# A minibinder meets HypA, one side chain at a time

Our starting design is a 69-residue minibinder that lays its first two helices against HypA, a hydrogenase maturation factor from Synergistales.

Target sequence: MHEMSLVESVIESLLELKGQHGWKRIEKVTLHVGAMRQVIPDVMMFAYEVATEGTPLEGSRMEIKQIPMGFQCKGCLKEWGEDQMDFICPFCGSYEVNVLSGMELDIESVEVEEDHGESI

Starting binder: DDRLRYIFNLALRIAYEAFKQLKRRGKLTERSRRRVIRKALRFAERQFPDPETYRAFKEKLKEMAEAAQ

Backbone model:
Amino acid sequence: MHEMSLVESVIESLLELKGQHGWKRIEKVTLHVGAMRQVIPDVMMFAYEVATEGTPLEGSRMEIKQIPMGFQCKGCLKEWGEDQMDFICPFCGSYEVNVLSGMELDIESVEVEEDHGESI
Amino acid sequence: DDRLRYIFNLALRIAYEAFKQLKRRGKLTERSRRRVIRKALRFAERQFPDPETYRAFKEKLKEMAEAAQ
Repeated sequence: MHEMSLVESVIESLLELKGQHGWKRIEKVTLHVGAMRQVIPDVMMFAYEVATEGTPLEGSRMEIKQIPMGFQCKGCLKEWGEDQMDFICPFCGSYEVNVLSGMELDIESVEVEEDHGESI
Repeated sequence: DDRLRYIFNLALRIAYEAFKQLKRRGKLTERSRRRVIRKALRFAERQFPDPETYRAFKEKLKEMAEAAQ
């Protein structure tokens, strides 16, 4: 399951971050997810909710910002993207193509509750 | 449609995997099972506005939750 595998990777990263910083709780994670990942955002957010059940991340939320595909020809410098993956320049036929965007799976931000143990 | 069918089956597989993971970790309890079911039904309410589809999802979800014990 594609969304579940990505979610498991994110959970592992968040647990590592939480432990490193000593955060009491993670309330929300915001991700950049590239369109080339072919993720259904609502399904990925659901997968996160159920995969965090019974973990230190229980009750936290996931928000997804989709990043569109972007390509640039190294030869003619024209750019394209949209809904289609095209690793061959549609203008000059070159195989020399830069991927500008669309492959992201990054934690943009984490909203946390910091530890203040003597007040709890 | 094909997208609806895909999402329906995928969501059930995700929920079943969540039950299996909870069981493997010794954390499949009445509470955790109910919470997974609740989350799946909230998802289904958003994705399946047709009452027949929602009811079919709910019935399958409950069968899978019972089978995962």

Every structure and binding change here comes from computation, and none from a lab measurement.

Binder helix 1 runs past the target's M1 and along a hydrophobic strip made of I40, V43, F46, A47 and V50. Helix 2 shares that strip and reaches its acidic border, where binder R31, R35 and K39 form salt bridges with target E53 or E58. Each variant alters the working design, meaning the best one so far, and is judged against it.

## Around target F46, V50 and E53

We begin with A40N, in helix 2, where the binder's alanine rests against target F46. Our model suggests that this substitution hinders recognition of the target. The variant has no reliable placement on HypA, but a larger, polar amide is probably a poor neighbor for the aromatic ring.

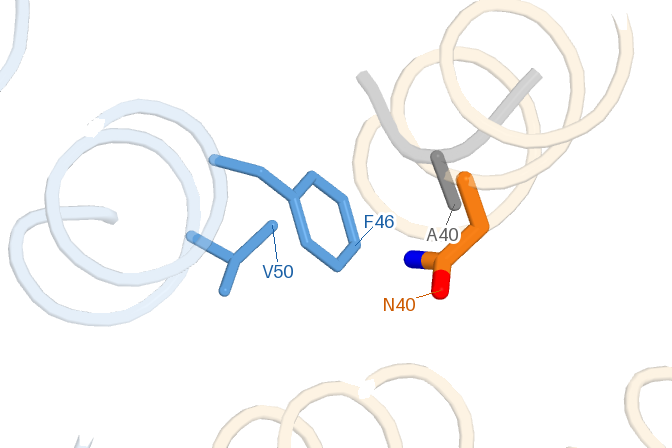
A40N near target F46 and V50, with the old side chain in gray, the new one in orange and target residues in blue. These views use one predicted model apiece and draw its polar contacts as dashes; the text counts only contacts that most of the models share.

R25E reverses the charge of a helix 1 arginine that hydrogen-bonds to the backbone of target E53. The predicted binding call is about even with the working design, so the arginine stays. Glutamate makes no lasting target contact, which suggests that the hydrogen bond contributes little.

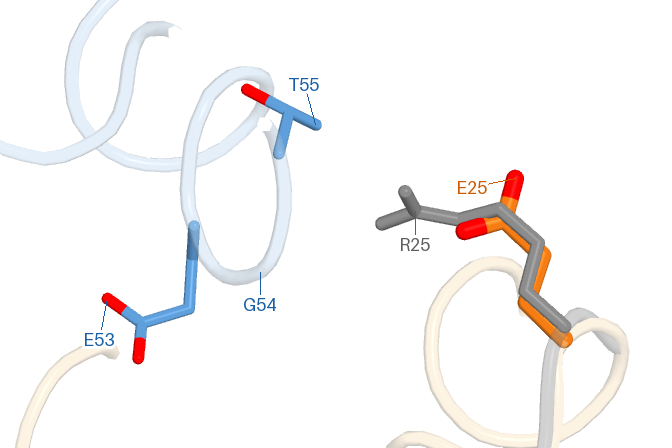
R25E beside target E53, G54 and T55.

F43L replaces a helix 2 ring that lies against target D42, V43 and F46. When it comes to this substitution, modelled binding gets worse. No dependable pose emerges, perhaps because leucine cannot cover the patch as a broad, flat ring does.

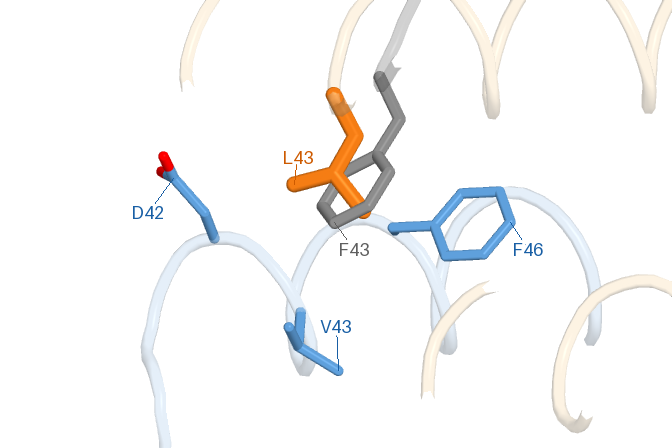
F43L with target D42, V43 and F46.

A18P puts proline into helix 1, where alanine touches target V50. Our model suggests that it severely hinders recognition, and the binder's position becomes uncertain. Proline lacks the backbone NH that a helix uses for hydrogen bonding, so it likely distorts this stretch.

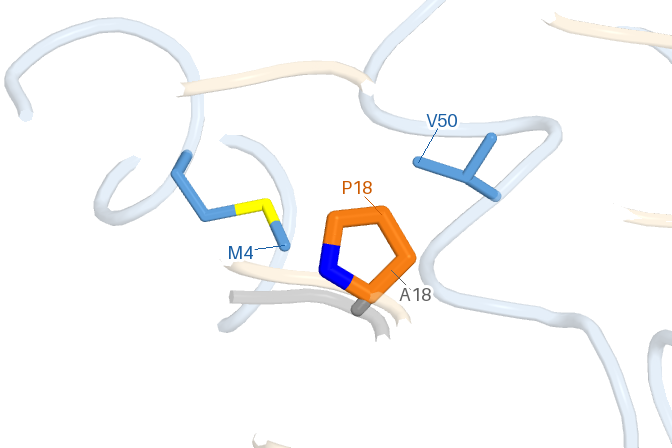
A18P laid onto the earlier design's pose, near target M4 and V50.

A11M lengthens a helix 1 residue that only grazes target F46. Binding is predicted to weaken relative to the working design. There is no trustworthy complex to inspect, though methionine may need more room than the site offers.

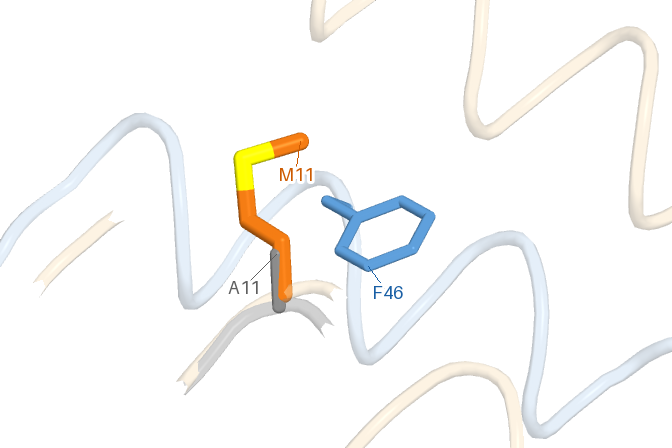
A11M next to target F46.

## Helix 1 and the target's first residue

R13E swaps positive for negative at a helix 1 position that leans on target M1. Here, computed binding gets much better, and the variant becomes the working design. Binder E13 still touches M1, so the contact alone does not explain the gain. One possibility is electrostatic: M1 begins the modelled chain, and its positive amino terminus would suit glutamate better than arginine.

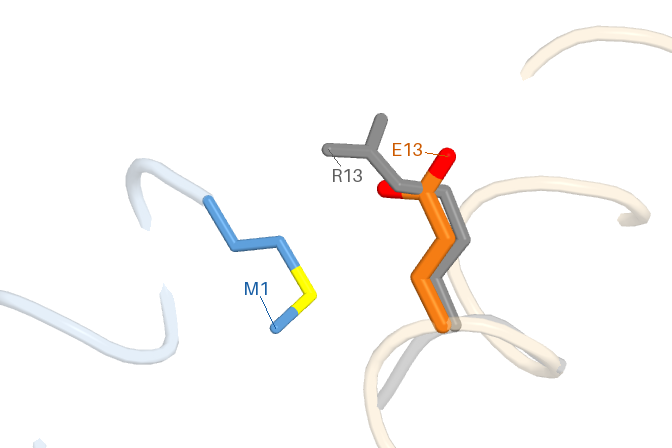
R13E alongside target M1.

K23R exchanges basic residues late in helix 1, where the lysine has no consistent target partner. Our model suggests that recognition is essentially unaffected, and K23 stays. Arginine finds no partner either, as one might expect of a conservative change outside the interface.

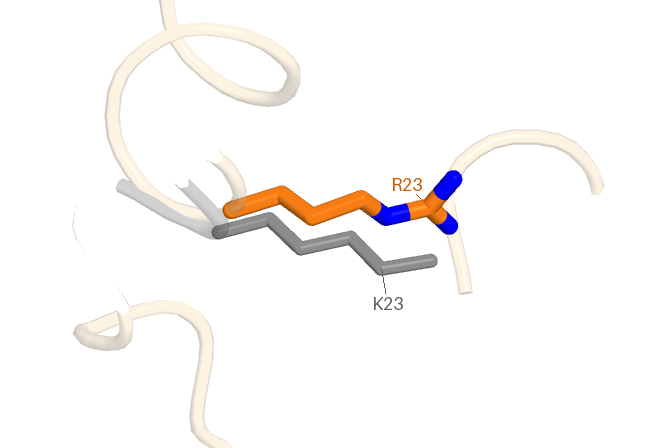
K23R, with no target residue close enough to draw.

## The middle of the hydrophobic strip

V36L enlarges a helix 2 valine that sits against target V50 and E53. The predicted call is weaker binding than the working design. Leucine keeps V50 but loses E53, while binder A11 comes to rest on target F46. The longer side chain may nudge the helices out of a snug fit.

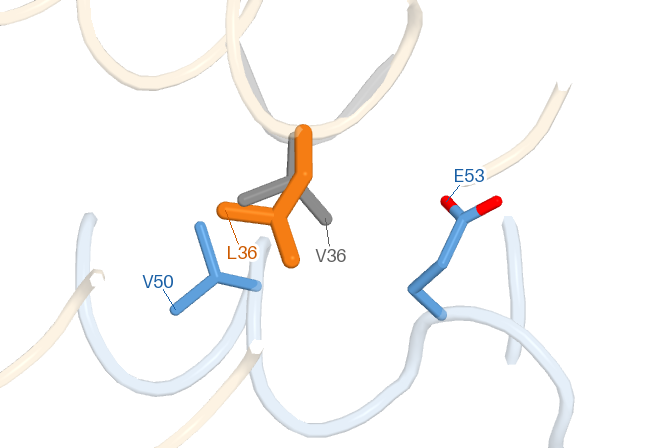
V36L with target V50 and E53.

I14V trims a helix 1 isoleucine that now touches target M1, F46 and A47. With this substitution, expected binding gets worse. Valine keeps the same partners, although binder V36 loses its contact with target E53. The shorter side chain plausibly fills the space less completely.

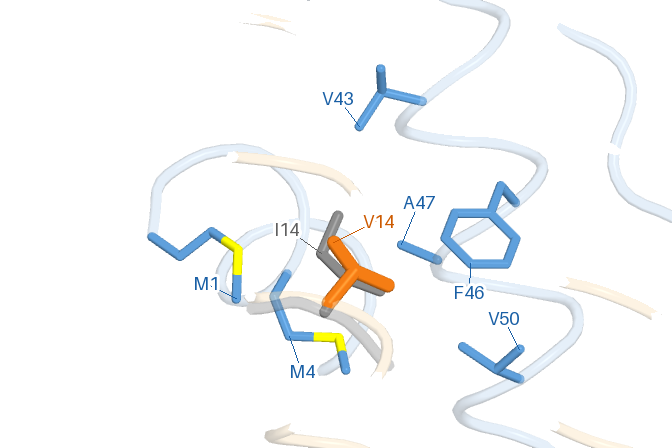
I14V among target M1, M4, V43, F46, A47 and V50.

I14F instead offers the same target residues an aromatic ring. Our model suggests that this also hinders recognition. The ring keeps F46 and A47 and reaches target E3, M4 and V43, but both it and binder E17 lose M1. Elsewhere, binder R3 meets target I40, Y6 hydrogen-bonds to target E3, and I7 meets target V43. Wider contact need not mean better fit: taken with I14V, this points to a site sized for isoleucine.

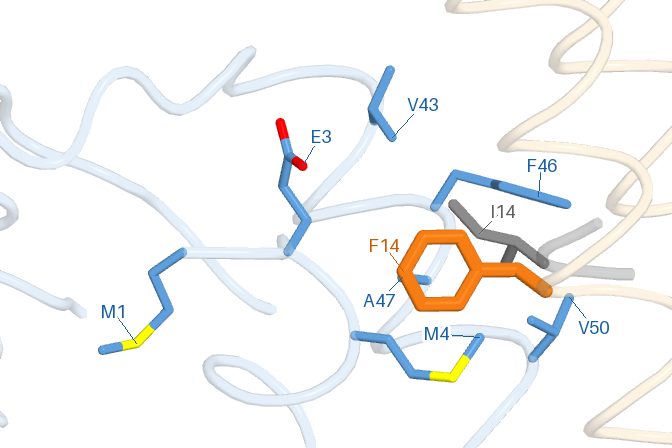
I14F among target M1, E3, M4, V43, F46, A47 and V50.

## The connecting loop and helix 2

K27Q removes the charge from a binder loop residue that rests on target G54. Predicted binding is about unchanged, so the working design keeps lysine. Glutamine preserves the contact and hydrogen-bonds to the G54 backbone, suggesting that a neutral polar side chain serves about as well.

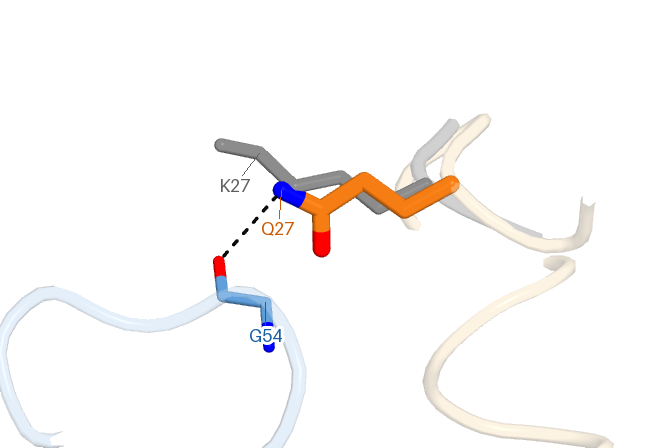
K27Q beside target G54.

F43W enlarges the binder ring that covers target D42, V43 and F46. When it comes to tryptophan, modelled binding gets worse. It stays against V43 and F46 and hydrogen-bonds to the D42 backbone, and binder A11 gains contact with F46. However, binder R25 loses its bond to target E53, and binder K39 leaves target V50. The extra bulk may shift how the binder sits.

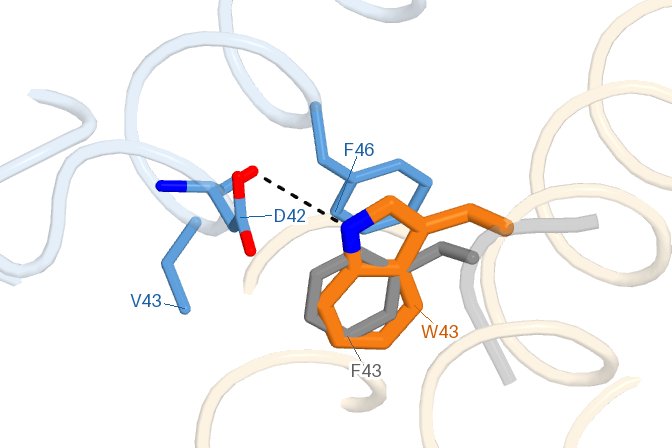
F43W with target D42, V43 and F46.

F43L returns, replacing that same ring in a design that now carries R13E. Our model suggests that it greatly hinders recognition. Leucine touches target D42 and F46 but misses V43, and binder V36 loses target E53. New contacts from binder K39 to target F46 and from binder R46 to target D42, including a salt bridge, apparently cannot compensate. Phenylalanine seems to fit better than either the smaller or the larger replacement.

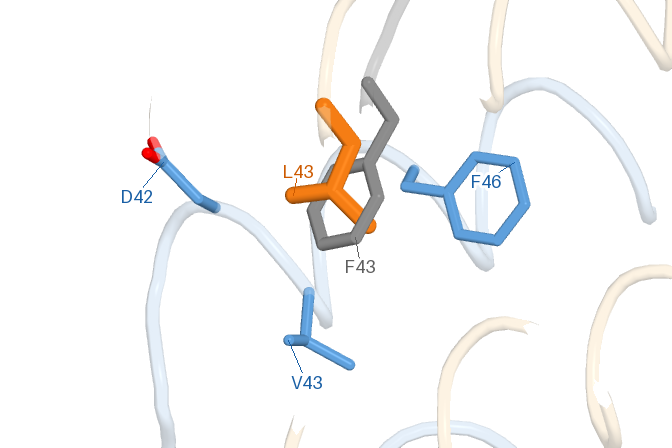
F43L near target D42, V43 and F46.

## Along the face of helix 1

I7A shortens a binder isoleucine that lies against target I40. The computed call is far weaker binding than the working design. The variant settles into no convincing pose, so isoleucine may help anchor this end of the helix or support the binder's own fold.

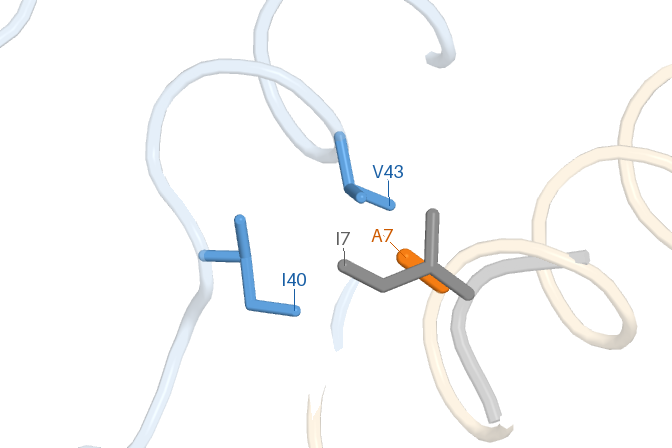
I7A near target I40 and V43.

E17K reverses a binder glutamate that touches target M1 and M4 and sits near the like-charged target E8. In this case, predicted binding stays about where it was, and E17 remains. Lysine keeps M4 and forms a salt bridge with E8 but gives up M1, so gain and loss may cancel.

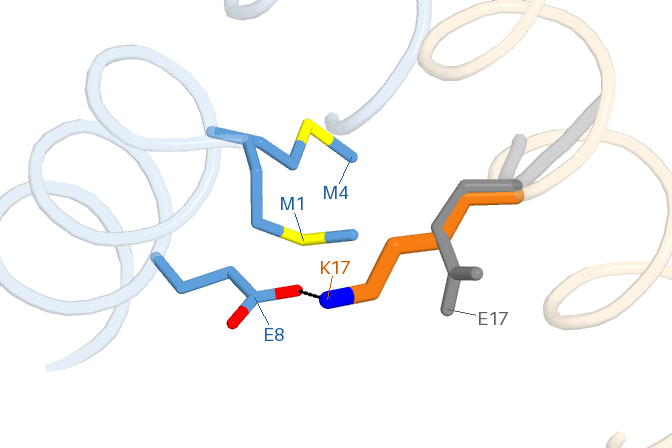
E17K with target M1, M4 and E8.

E13I puts a hydrophobic side chain where the binder's glutamate meets target M1. Our model suggests that it sharply hinders recognition, leaving no reliable pose. Since glutamate far outperforms both arginine and isoleucine, the likely advantage is negative charge itself, beyond simply removing a positive one.

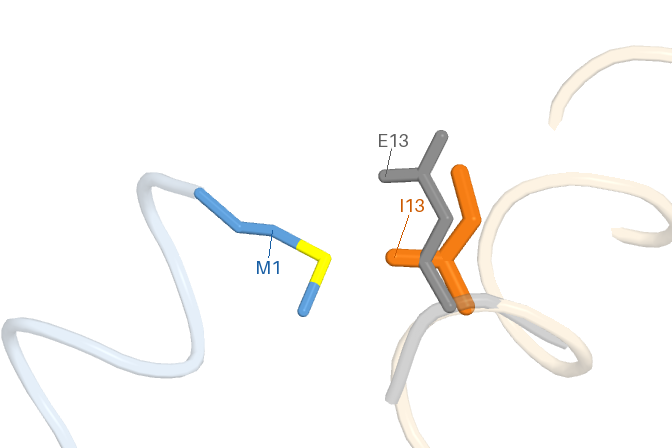
E13I alongside target M1.

L10A cuts back a binder leucine that contacts target M1 and V43. Modelled binding is roughly level with the working design, which keeps leucine. Alanine retains only M1, but binder I7 picks up V43, and binder Y6 touches and hydrogen-bonds to target E3. Meanwhile, binder E17 loses M1 and binder V36 loses target V50. The interface appears to absorb the change by rearranging.

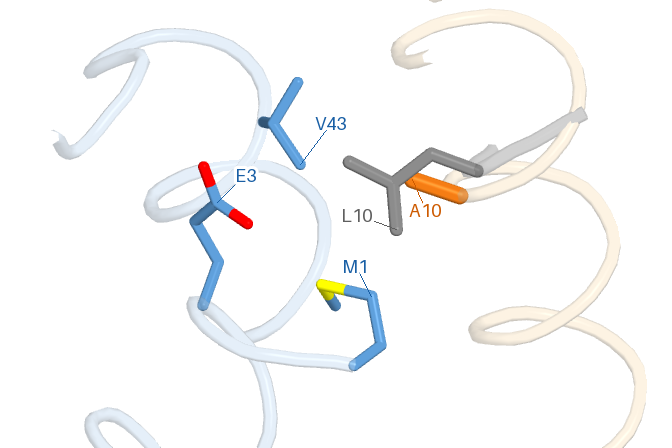
L10A with target M1, E3 and V43.

N9D adds a negative charge where the binder's asparagine has no regular contact with the target. With this substitution, predicted binding gets much better, and it joins the working design. Aspartate has no lasting target partner either, so direct contacts do not explain the result. It sits one helical turn from binder E13 and might reinforce a negative patch near the target's amino terminus.

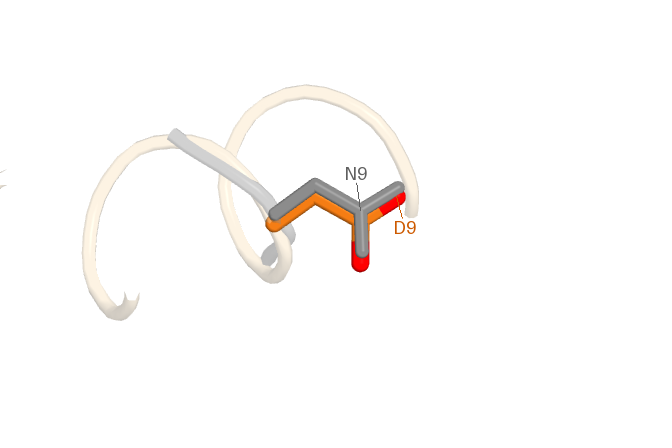
N9D, with no target residue close enough to draw.

## The whole interface

The best design overall is N9D+R13E, predicted to bind far better than the start and modelled in a confident pose.

Final binder: DDRLRYIFDLALEIAYEAFKQLKRRGKLTERSRRRVIRKALRFAERQFPDPETYRAFKEKLKEMAEAAQ

Among the contacts absent at the start, binder Q21 hydrogen-bonds to target E8, and binder R42 forms a salt bridge with target E49.

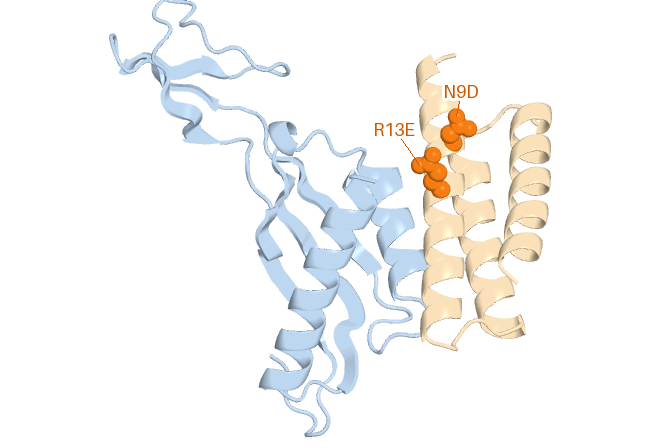
The final complex, with the target in pale blue, the binder in pale orange and the N9D+R13E side chains as orange spheres.

So what does HypA want? The predictions favor a closely fitted hydrophobic face over its strip from I40 to V50. On the binder, that means isoleucine at 14, valine at 36 and phenylalanine at 43, with small alanines at 11, 18 and 40. Isoleucine is also favored over alanine at 7, although its contact with target I40 does not persist in the final model.

On helix 1, the predictions favor acidic side chains at 9 and 13. Helix 2 presents basic residues at 31, 35, 39 and 42 to the target's acidic border, though no variant tests their importance. Binder positions 10, 17, 23, 25 and 27 each tolerate the substitution tried. What the predictions argue against is proline within helix 1, arginine or isoleucine at 13, and resizing the central hydrophobic side chains, even when doing so creates new contacts.